# Designing a nanobody against a ThiS family protein

The target is a ThiS family protein from *Halarsenatibacter silvermanii*.

Target sequence: MKVRVRLFGHLKNYRPEESRETEIDLPAGSQLGDLVDELEIPREELQFSLLLVNGNQADLDKTLQKEDLVSFATVAEGG

Starting nanobody, numbered sequentially along the chain: QVQLQESGGGLVQAGGSLRLSCAASGRTQFIDVMGWFRQAPGKEREFVAAISLSSGRTYDADSVKGRFAISRDNAKNTVYLQMNSLKPEDTAVYYCAAFFDDEDPDDEEYAAYWGQGTQVTVSS

Co-folded model of the target and the binder:
């Protein structure tokens, strides 16, 4: 199944390509934590992050569905 | 998680001024940019102005450059749009928007949160 991924702030360094939105192919029944592992985002990066599935905050055990929009935001930086 | 509340809209004569406010509440620590879009009747919504809450850098649409000024008050989680030299063409619903970063702050596709909108009407 394919999910849509957006990485913001510091987490843009984990983008697999030079696009603000990337499709990631995962096995059916994959959870948000499986996507995190696929993107190679260290779990320690997530403790100051906001993870959204279709605009709603979700935990790593959230089961993803095809065409879900997953957004990864971080605490905003000083300039 | 984040609510945006606009205020300050209304009816004004051409050549007049208005100041719009947008207050953010909730989990605002993830918001890096706040700004304004507007939609006139029968038209697509368009970018007006934005400001980085971290750096203070401002972004303006060409159509409002020199007439509108955006500013911030981080202590109040509020941004302001000072609108001067208003024209009938500025008549629209003005929407506050918030973004998680400053990449393409003029692209509504990446706005994370929206306000309800405030009407600005400029009479000739």
């Amino acid at each position: 199944m394919k999910v849509r991924v957006r990485l913001f702030g510091h987490l843009k360094n984990y983008r697999p390509e030079e696009s603000r939105e990337t499709e990631i192919d995962l096995p059916a029944g994959s959870q948000l934590g499986d996507l995190v592992d696929e993107l190679e985002i260290p779990r320690e990066e997530l403790q100051f992050s906001l993870l959204l599935v279709n605009g709603n905050q979700a935990d790593l055990d959230k089961t993803l569905q095809k065409e879900d929009l997953v957004s990864f935001a971080t605490v905003a930086e000083g300039g | 998680q984040v609510q945006l509340q606009e205020s300050g809209g209304g009816l004004v004569q051409a050549g007049g001024s208005l100041r719009l406010s947008c207050a953010a509440s909730g989990r605002t620590q993830f918001i890096d940019v706040m700004g304004w879009f507007r939609q006139a009747p029968g038209k697509e919504r368009e970018f007006v102005a934005a400001i980085s809450l971290s750096s203070g850098r401002t972004y303006d649409a060409d159509s409002v450059k020199g007439r509108f000024a955006i500013s911030r008050d981080n202590a109040k989680n509020t941004v302001y749009l000072q609108m001067n030299s208003l024209k009938p063409e500025d008549t629209a619903v003005y929407y506050c928007a918030a973004f998680f970063d400053d990449e393409d702050p003029d692209d509504e596709e990446y706005a994370a949160y929206w306000g309800q909108g405030t009407q600005v009407t400029v009479s000739s």

All structures and binding effects here are computed predictions, untested by experiment.

## Round 1

Problem: How does the starting binder fare with D104Y + Y110W, both in CDR3?

Solution: It scores above the start, and both swaps are kept. Tyr104 rests against target Arg20, where Asp104 formed a salt bridge. Trp110 keeps the contacts with target Arg6 and Arg20 and also reaches Phe8. Binder Asp107 now pairs with Arg20, while Asp101 and Glu103 let go of it. Broad aromatic rings may suit the arginines' flat charged groups, though neither swap is tested alone.

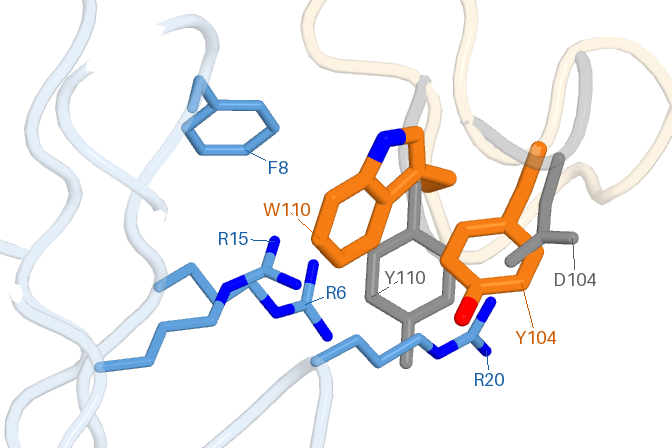
D104Y + Y110W near target Arg6, Phe8, Arg15 and Arg20, with old side chains gray, new ones orange and target residues blue. Only one of the repeated predictions is pictured each time, with dashes for its possible hydrogen bonds; a bond that most other predictions lack is treated as absent in the text.

## Round 2

Problem: What follows from F30I + F100D, in CDR1 and CDR3 respectively?

Solution: The variant scores far below the best design so far and cannot be placed reliably. Binder Phe30 lay against target Ser49, Leu50, Thr74 and Val75, and Phe100 against Phe8, Leu50, Leu52 and Ala73. Removing both rings and bringing a charge to this largely hydrophobic surface is probably costly.

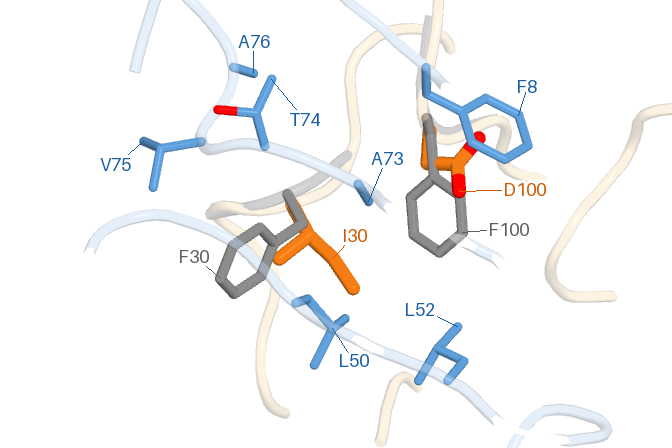
F30I + F100D overlaid on the earlier pose, near target Phe8, Leu50, Leu52 and Val75.

## Round 3

Problem: What does D101S + D107F do in CDR3?

Solution: It is expected to reduce affinity sharply. Binder Asp101 touched target Phe8 and hydrogen-bonded to the Gly9 backbone, while Asp107 paired with Arg20. The variant's binding position is uncertain, perhaps because both acidic anchors are gone.

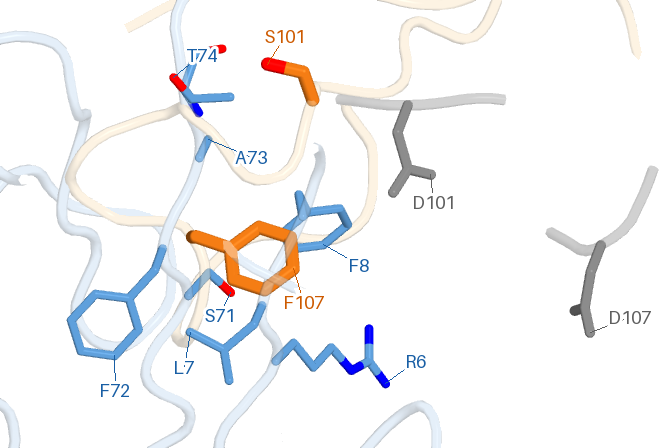
D101S + D107F overlaid on the earlier pose, near target Arg6, Phe8 and Ala73.

## Round 4

Problem: How does the CDR3 pair F100H + Y104M compare?

Solution: It scores well below the best design so far. His100 retains target Phe8 and Ala73 but loses Leu50 and Leu52, suggesting that a smaller, polar ring covers this patch poorly. Met104 still meets target Arg20, but binder Asp101 loses its bond to Gly9.

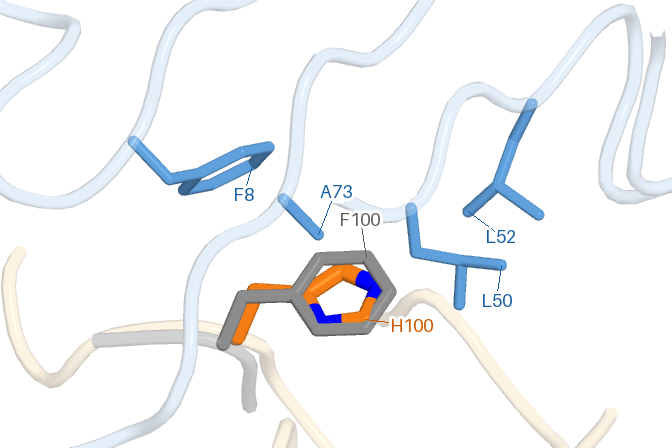
F100H beside target Phe8, Leu50, Leu52 and Ala73.

## Round 5

Problem: What is the effect of F100Y + E103D in CDR3?

Solution: A reduction in affinity is expected. Tyr100 holds target Phe8, Leu52 and Ala73 but not Leu50. The shorter Asp103 keeps the salt bridge to target Arg15 and adds one to Lys12. These contacts do not clearly explain the decline.

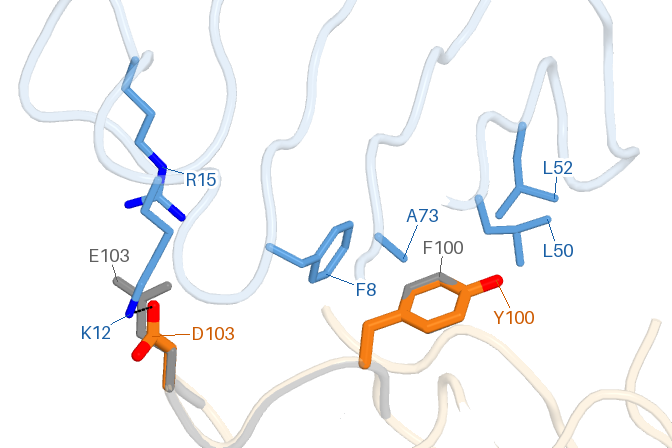
F100Y + E103D among target Phe8, Lys12, Arg15, Leu52 and Ala73.

## Round 6

Problem: Where does D32T + F100L, spanning CDR1 and CDR3, leave the design?

Solution: It scores below the best design so far. Thr32 only grazes target Ala76, which Asp32 rested against. Leu100 keeps Phe8 alone from the target's hydrophobic patch, so greasiness without a broad ring seems insufficient. Binder Asp101 loses its Gly9 bond, and Glu103 switches from target Arg15 to Lys12.

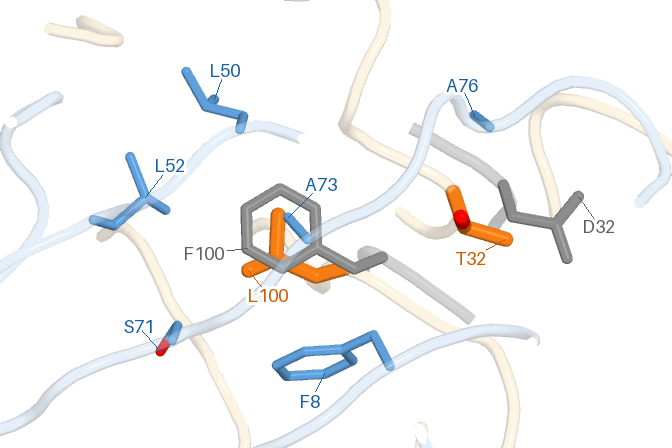
D32T + F100L near target Phe8, Leu50, Leu52, Ala73 and Ala76.

## Round 7

Problem: What happens with F30L in CDR1 and D107E in CDR3?

Solution: Affinity is expected to fall steeply. Leu30 reaches only target Leu50, giving up Ser49, Thr74 and Val75, while Glu107 preserves the Arg20 salt bridge. Binder Phe100 loses Leu50 and Asp101 loses Gly9. New salt bridges to target Lys12 apparently cannot make up for these losses.

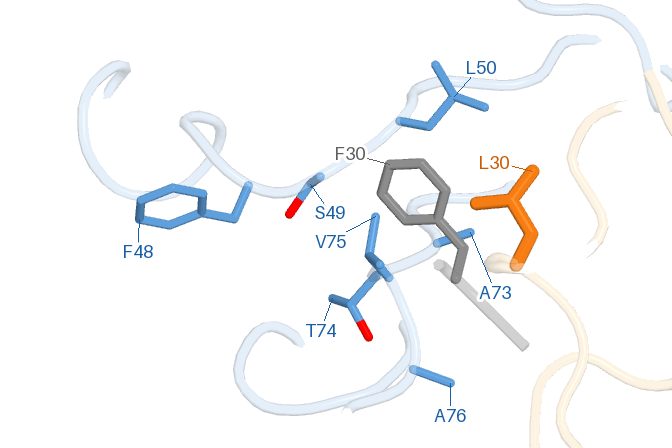
F30L beside target Ser49, Leu50, Thr74 and Val75.

## Round 8

Problem: How does F100I + W110F in CDR3 perform?

Solution: This pair scores far below the best design so far, with no dependable binding geometry. Both swaps shrink side chains that touched target Phe8, plausibly weakening the hold on it and on the surrounding surface.

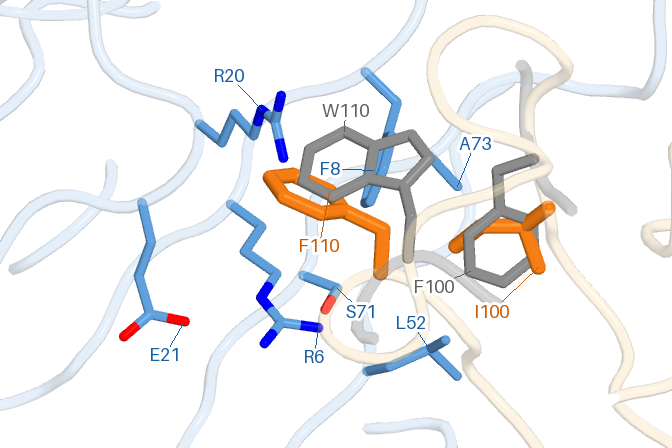
F100I + W110F near target Arg6, Phe8, Arg20 and Leu52.

## Round 9

Problem: What comes of E103Q + D107Y in CDR3?

Solution: The swaps are expected to reduce affinity greatly. Gln103 offers target Arg15 a hydrogen bond in place of a salt bridge, and Tyr107 merely brushes Arg20. Losing charge pairing with both arginines is a likely cause.

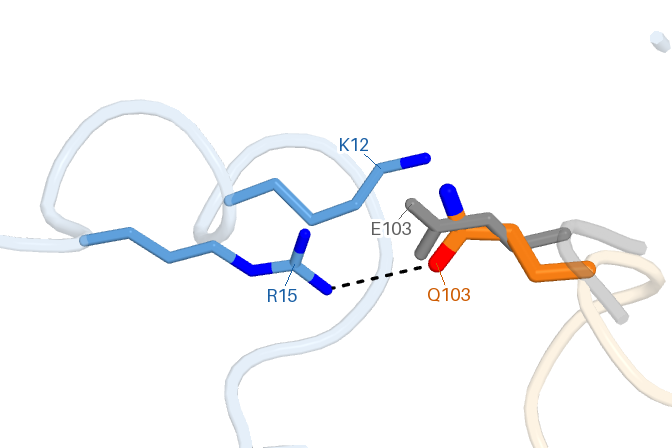
E103Q beside target Lys12 and Arg15.

## Round 10

Problem: How does R27K + F100Y, in CDR1 and CDR3, fare?

Solution: It is expected to enhance affinity and becomes the best design so far. Lys27 maintains the hydrogen bond that Arg27 made to target Gln57. Tyr100 covers target Phe8, Leu52 and Ala73, again without Leu50. The contacts leave the gain unexplained. F100Y also appears in round 5, so its companion swap seems to matter.

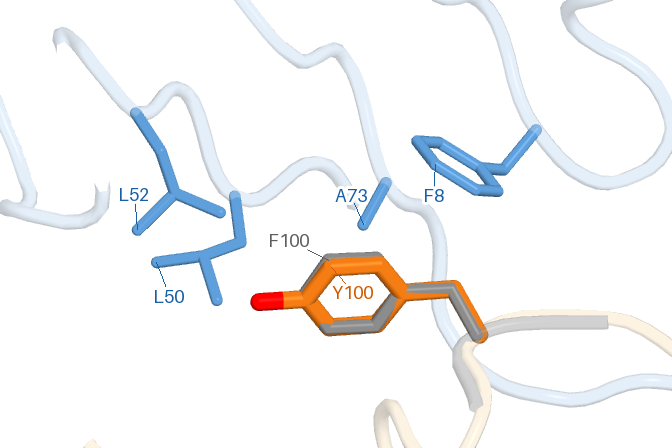
F100Y beside target Phe8, Leu50, Leu52 and Ala73.

## Round 11

Problem: What about Q29L in CDR1 with S54Q in CDR2?

Solution: The result scores below the best design so far. Leu29 keeps the hydrogen bond to target Ala76, as a backbone interaction allows. Gln54 contacts target Ala76 and Glu77, whereas Ser54 touched Gly78. A small residue may fit this glycine-rich tail better.

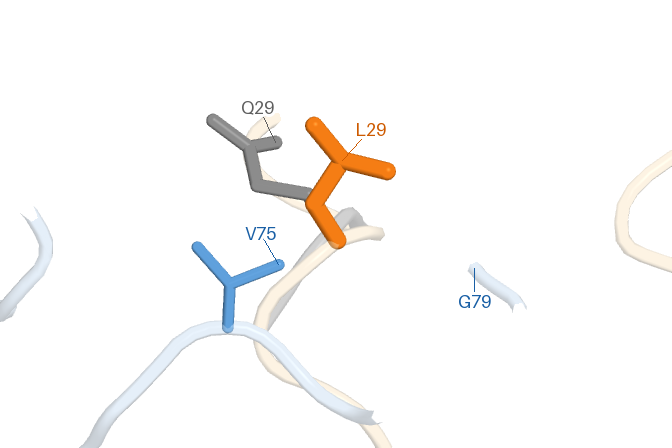
Q29L near target Val75 and Gly79.

## Round 12

Problem: How does the binder respond to Q29V + W110M, in CDR1 and CDR3?

Solution: A large drop in affinity is expected. Val29 retains the backbone bond to target Ala76, Met110 still touches Arg6, Phe8 and Arg20, and salt bridges to Lys12 and Arg20 appear elsewhere. The contacts do not account for the drop, though flexible methionine may substitute poorly for a flat ring.

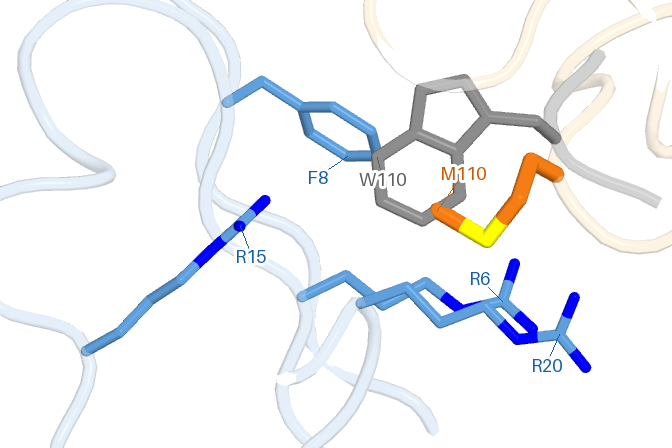
W110M among target Arg6, Phe8, Arg15 and Arg20.

## Round 13

Problem: What results from S54Y in CDR2 and Y100D in CDR3?

Solution: The design scores far below the best design so far, and its placement is unresolved. Tyr54 adds bulk where serine met target Gly78. Asp100, as in round 2, probably mismatches the target's nonpolar patch.

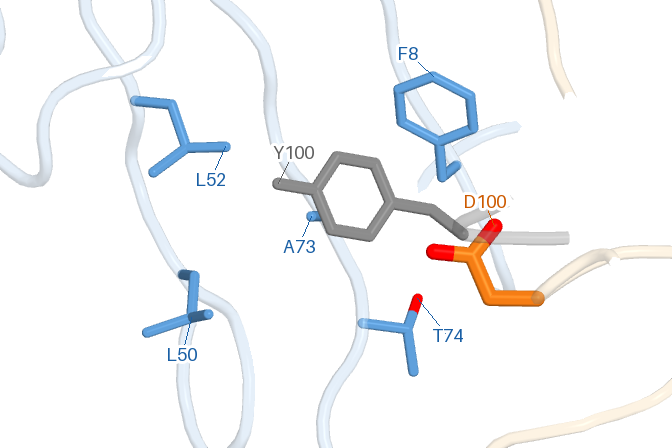
Y100D near target Phe8, Leu50, Leu52 and Ala73.

## Round 14

Problem: What does K27R + Y100T, in CDR1 and CDR3, bring?

Solution: It is expected to reduce affinity substantially, and no reliable complex emerges. Binder Arg27 bonded to target Gln57 in earlier designs, so suspicion falls on Thr100, likely too small to span target Phe8, Leu52 and Ala73.

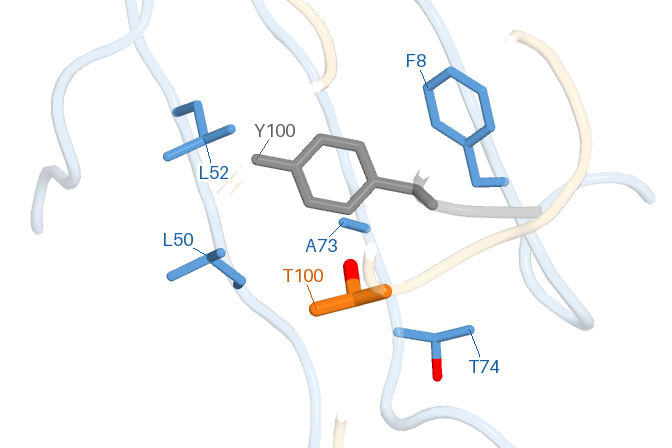
Y100T near target Phe8, Leu50, Leu52 and Ala73.

## Round 15

Problem: How does Y100S + Y104H in CDR3 turn out?

Solution: It scores far below the best design so far, with an uncertain pose. Ser100 offers little surface to the target's hydrophobic patch, and His104 shrinks the ring that met target Arg20. Either could contribute.

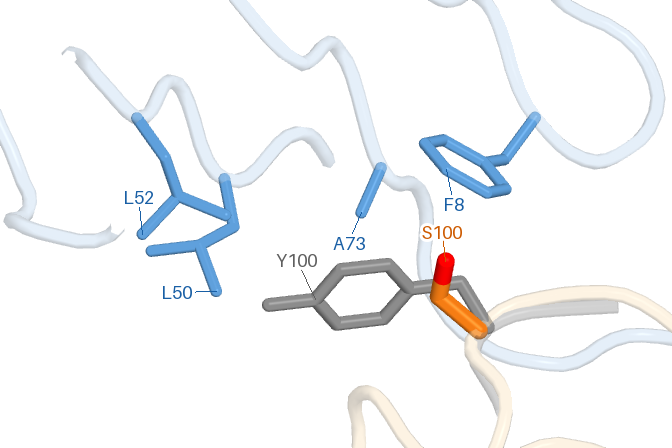
Y100S overlaid on the earlier pose, near target Phe8, Leu50, Leu52 and Ala73.

## Round 16

Problem: What is predicted for E103Y + Y113V in CDR3?

Solution: Affinity is expected to be much reduced. Tyr103 leans against target Lys12, abandoning the Arg15 salt bridge. Val113 makes no lasting contact, but Tyr113 only skimmed target Leu50, so the lost charge seems the likelier cause.

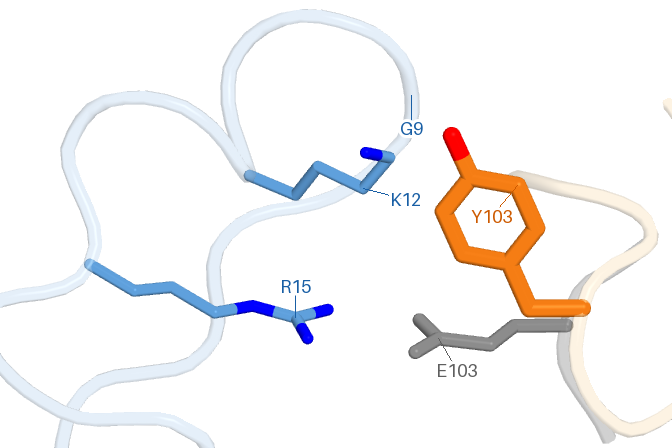
E103Y near target Gly9, Lys12 and Arg15.

## Round 17

Problem: How does F30Y + Y104W, in CDR1 and CDR3, compare?

Solution: It scores below the best design so far. Tyr30 retains target Ser49, Leu50, Thr74 and Val75, and Trp104 stays against Arg20. With the partners unchanged, the cause is unclear, although the added hydroxyl or larger ring might fit less well.

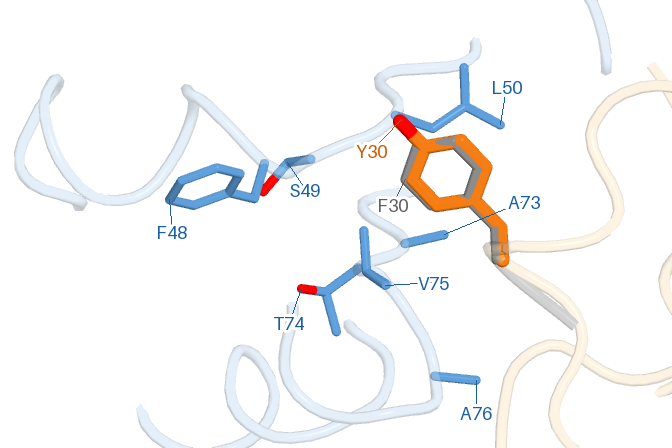
F30Y beside target Ser49, Leu50, Thr74 and Val75.

## Round 18

Problem: What follows from D32E in CDR1 with D107Q in CDR3?

Solution: A major reduction in affinity is expected. The longer Glu32 has only glancing contact with target Ala76 and Glu77. Neutral Gln107 loses target Arg20, and binder Asp101 loses its Gly9 bond. The lost polar links plausibly loosen CDR3.

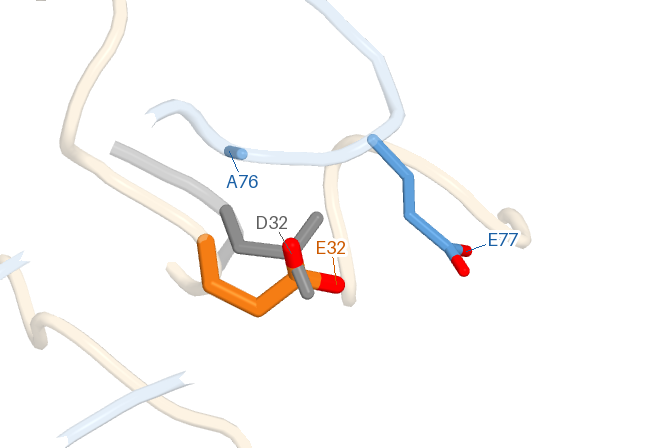
D32E beside target Ala76 and Glu77.

## Round 19

Problem: How does D101N + D107S in CDR3 fare?

Solution: It scores far below the best design so far and cannot be positioned with confidence. As in round 3, the binder loses the acids that engaged target Gly9 and Arg20. Asn101 preserves aspartate's shape, which suggests that charge matters at one or both positions.

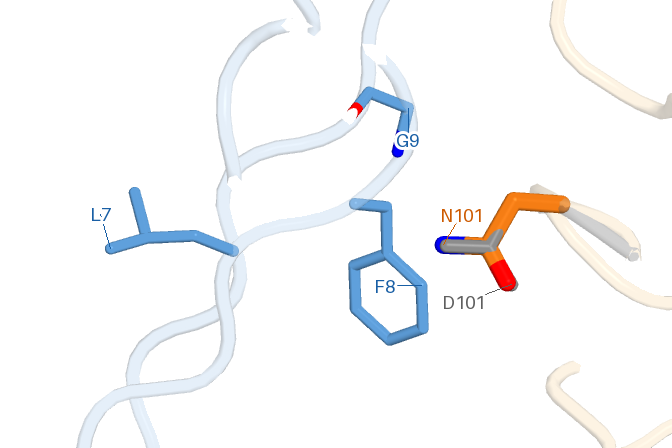
D101N overlaid on the earlier pose, near target Leu7, Phe8 and Gly9.

## What the predictions favor

The best design overall comes from round 10 and carries R27K + F100Y + D104Y + Y110W. It scores far above the start, with a confidently modeled interface.

Final sequence: QVQLQESGGGLVQAGGSLRLSCAASGKTQFIDVMGWFRQAPGKEREFVAAISLSSGRTYDADSVKGRFAISRDNAKNTVYLQMNSLKPEDTAVYYCAAFYDDEYPDDEEWAAYWGQGTQVTVSS

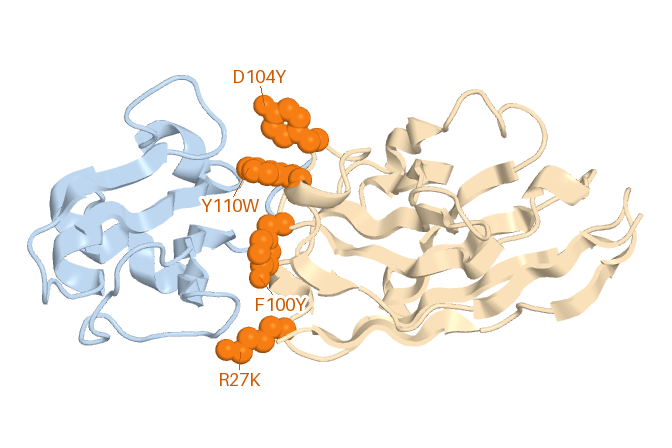
The final complex, with the target pale blue, the binder pale orange and side chains that differ from the start as orange spheres.

Because swaps come in pairs, preferences at single positions are inferences. The predictions favor aromatic cover for the target's hydrophobic strands: binder Phe30 against Ser49, Leu50, Thr74 and Val75, and tyrosine or phenylalanine at binder position 100 against Phe8, Leu52 and Ala73.

The target's basic region favors a mix of rings and acids. Binder Trp110 spans Arg6, Phe8 and Arg20, with Tyr104 also against Arg20. Binder Glu103 pairs with Arg15, Asp107 pairs with Arg20, and Asp101 bonds to the Gly9 backbone. At the edges, binder Lys27 bonds to target Gln57, while the short Asp32 and Ser54 meet the target's tail.

The predictions argue against shrinking the binder's rings at 30, 100 and 110, placing a charge at 100, or neutralizing 101, 103 and 107. Extra salt bridges to target Lys12 appear only in variants that score below the best design so far, so more charge pairs alone are no sign of improvement.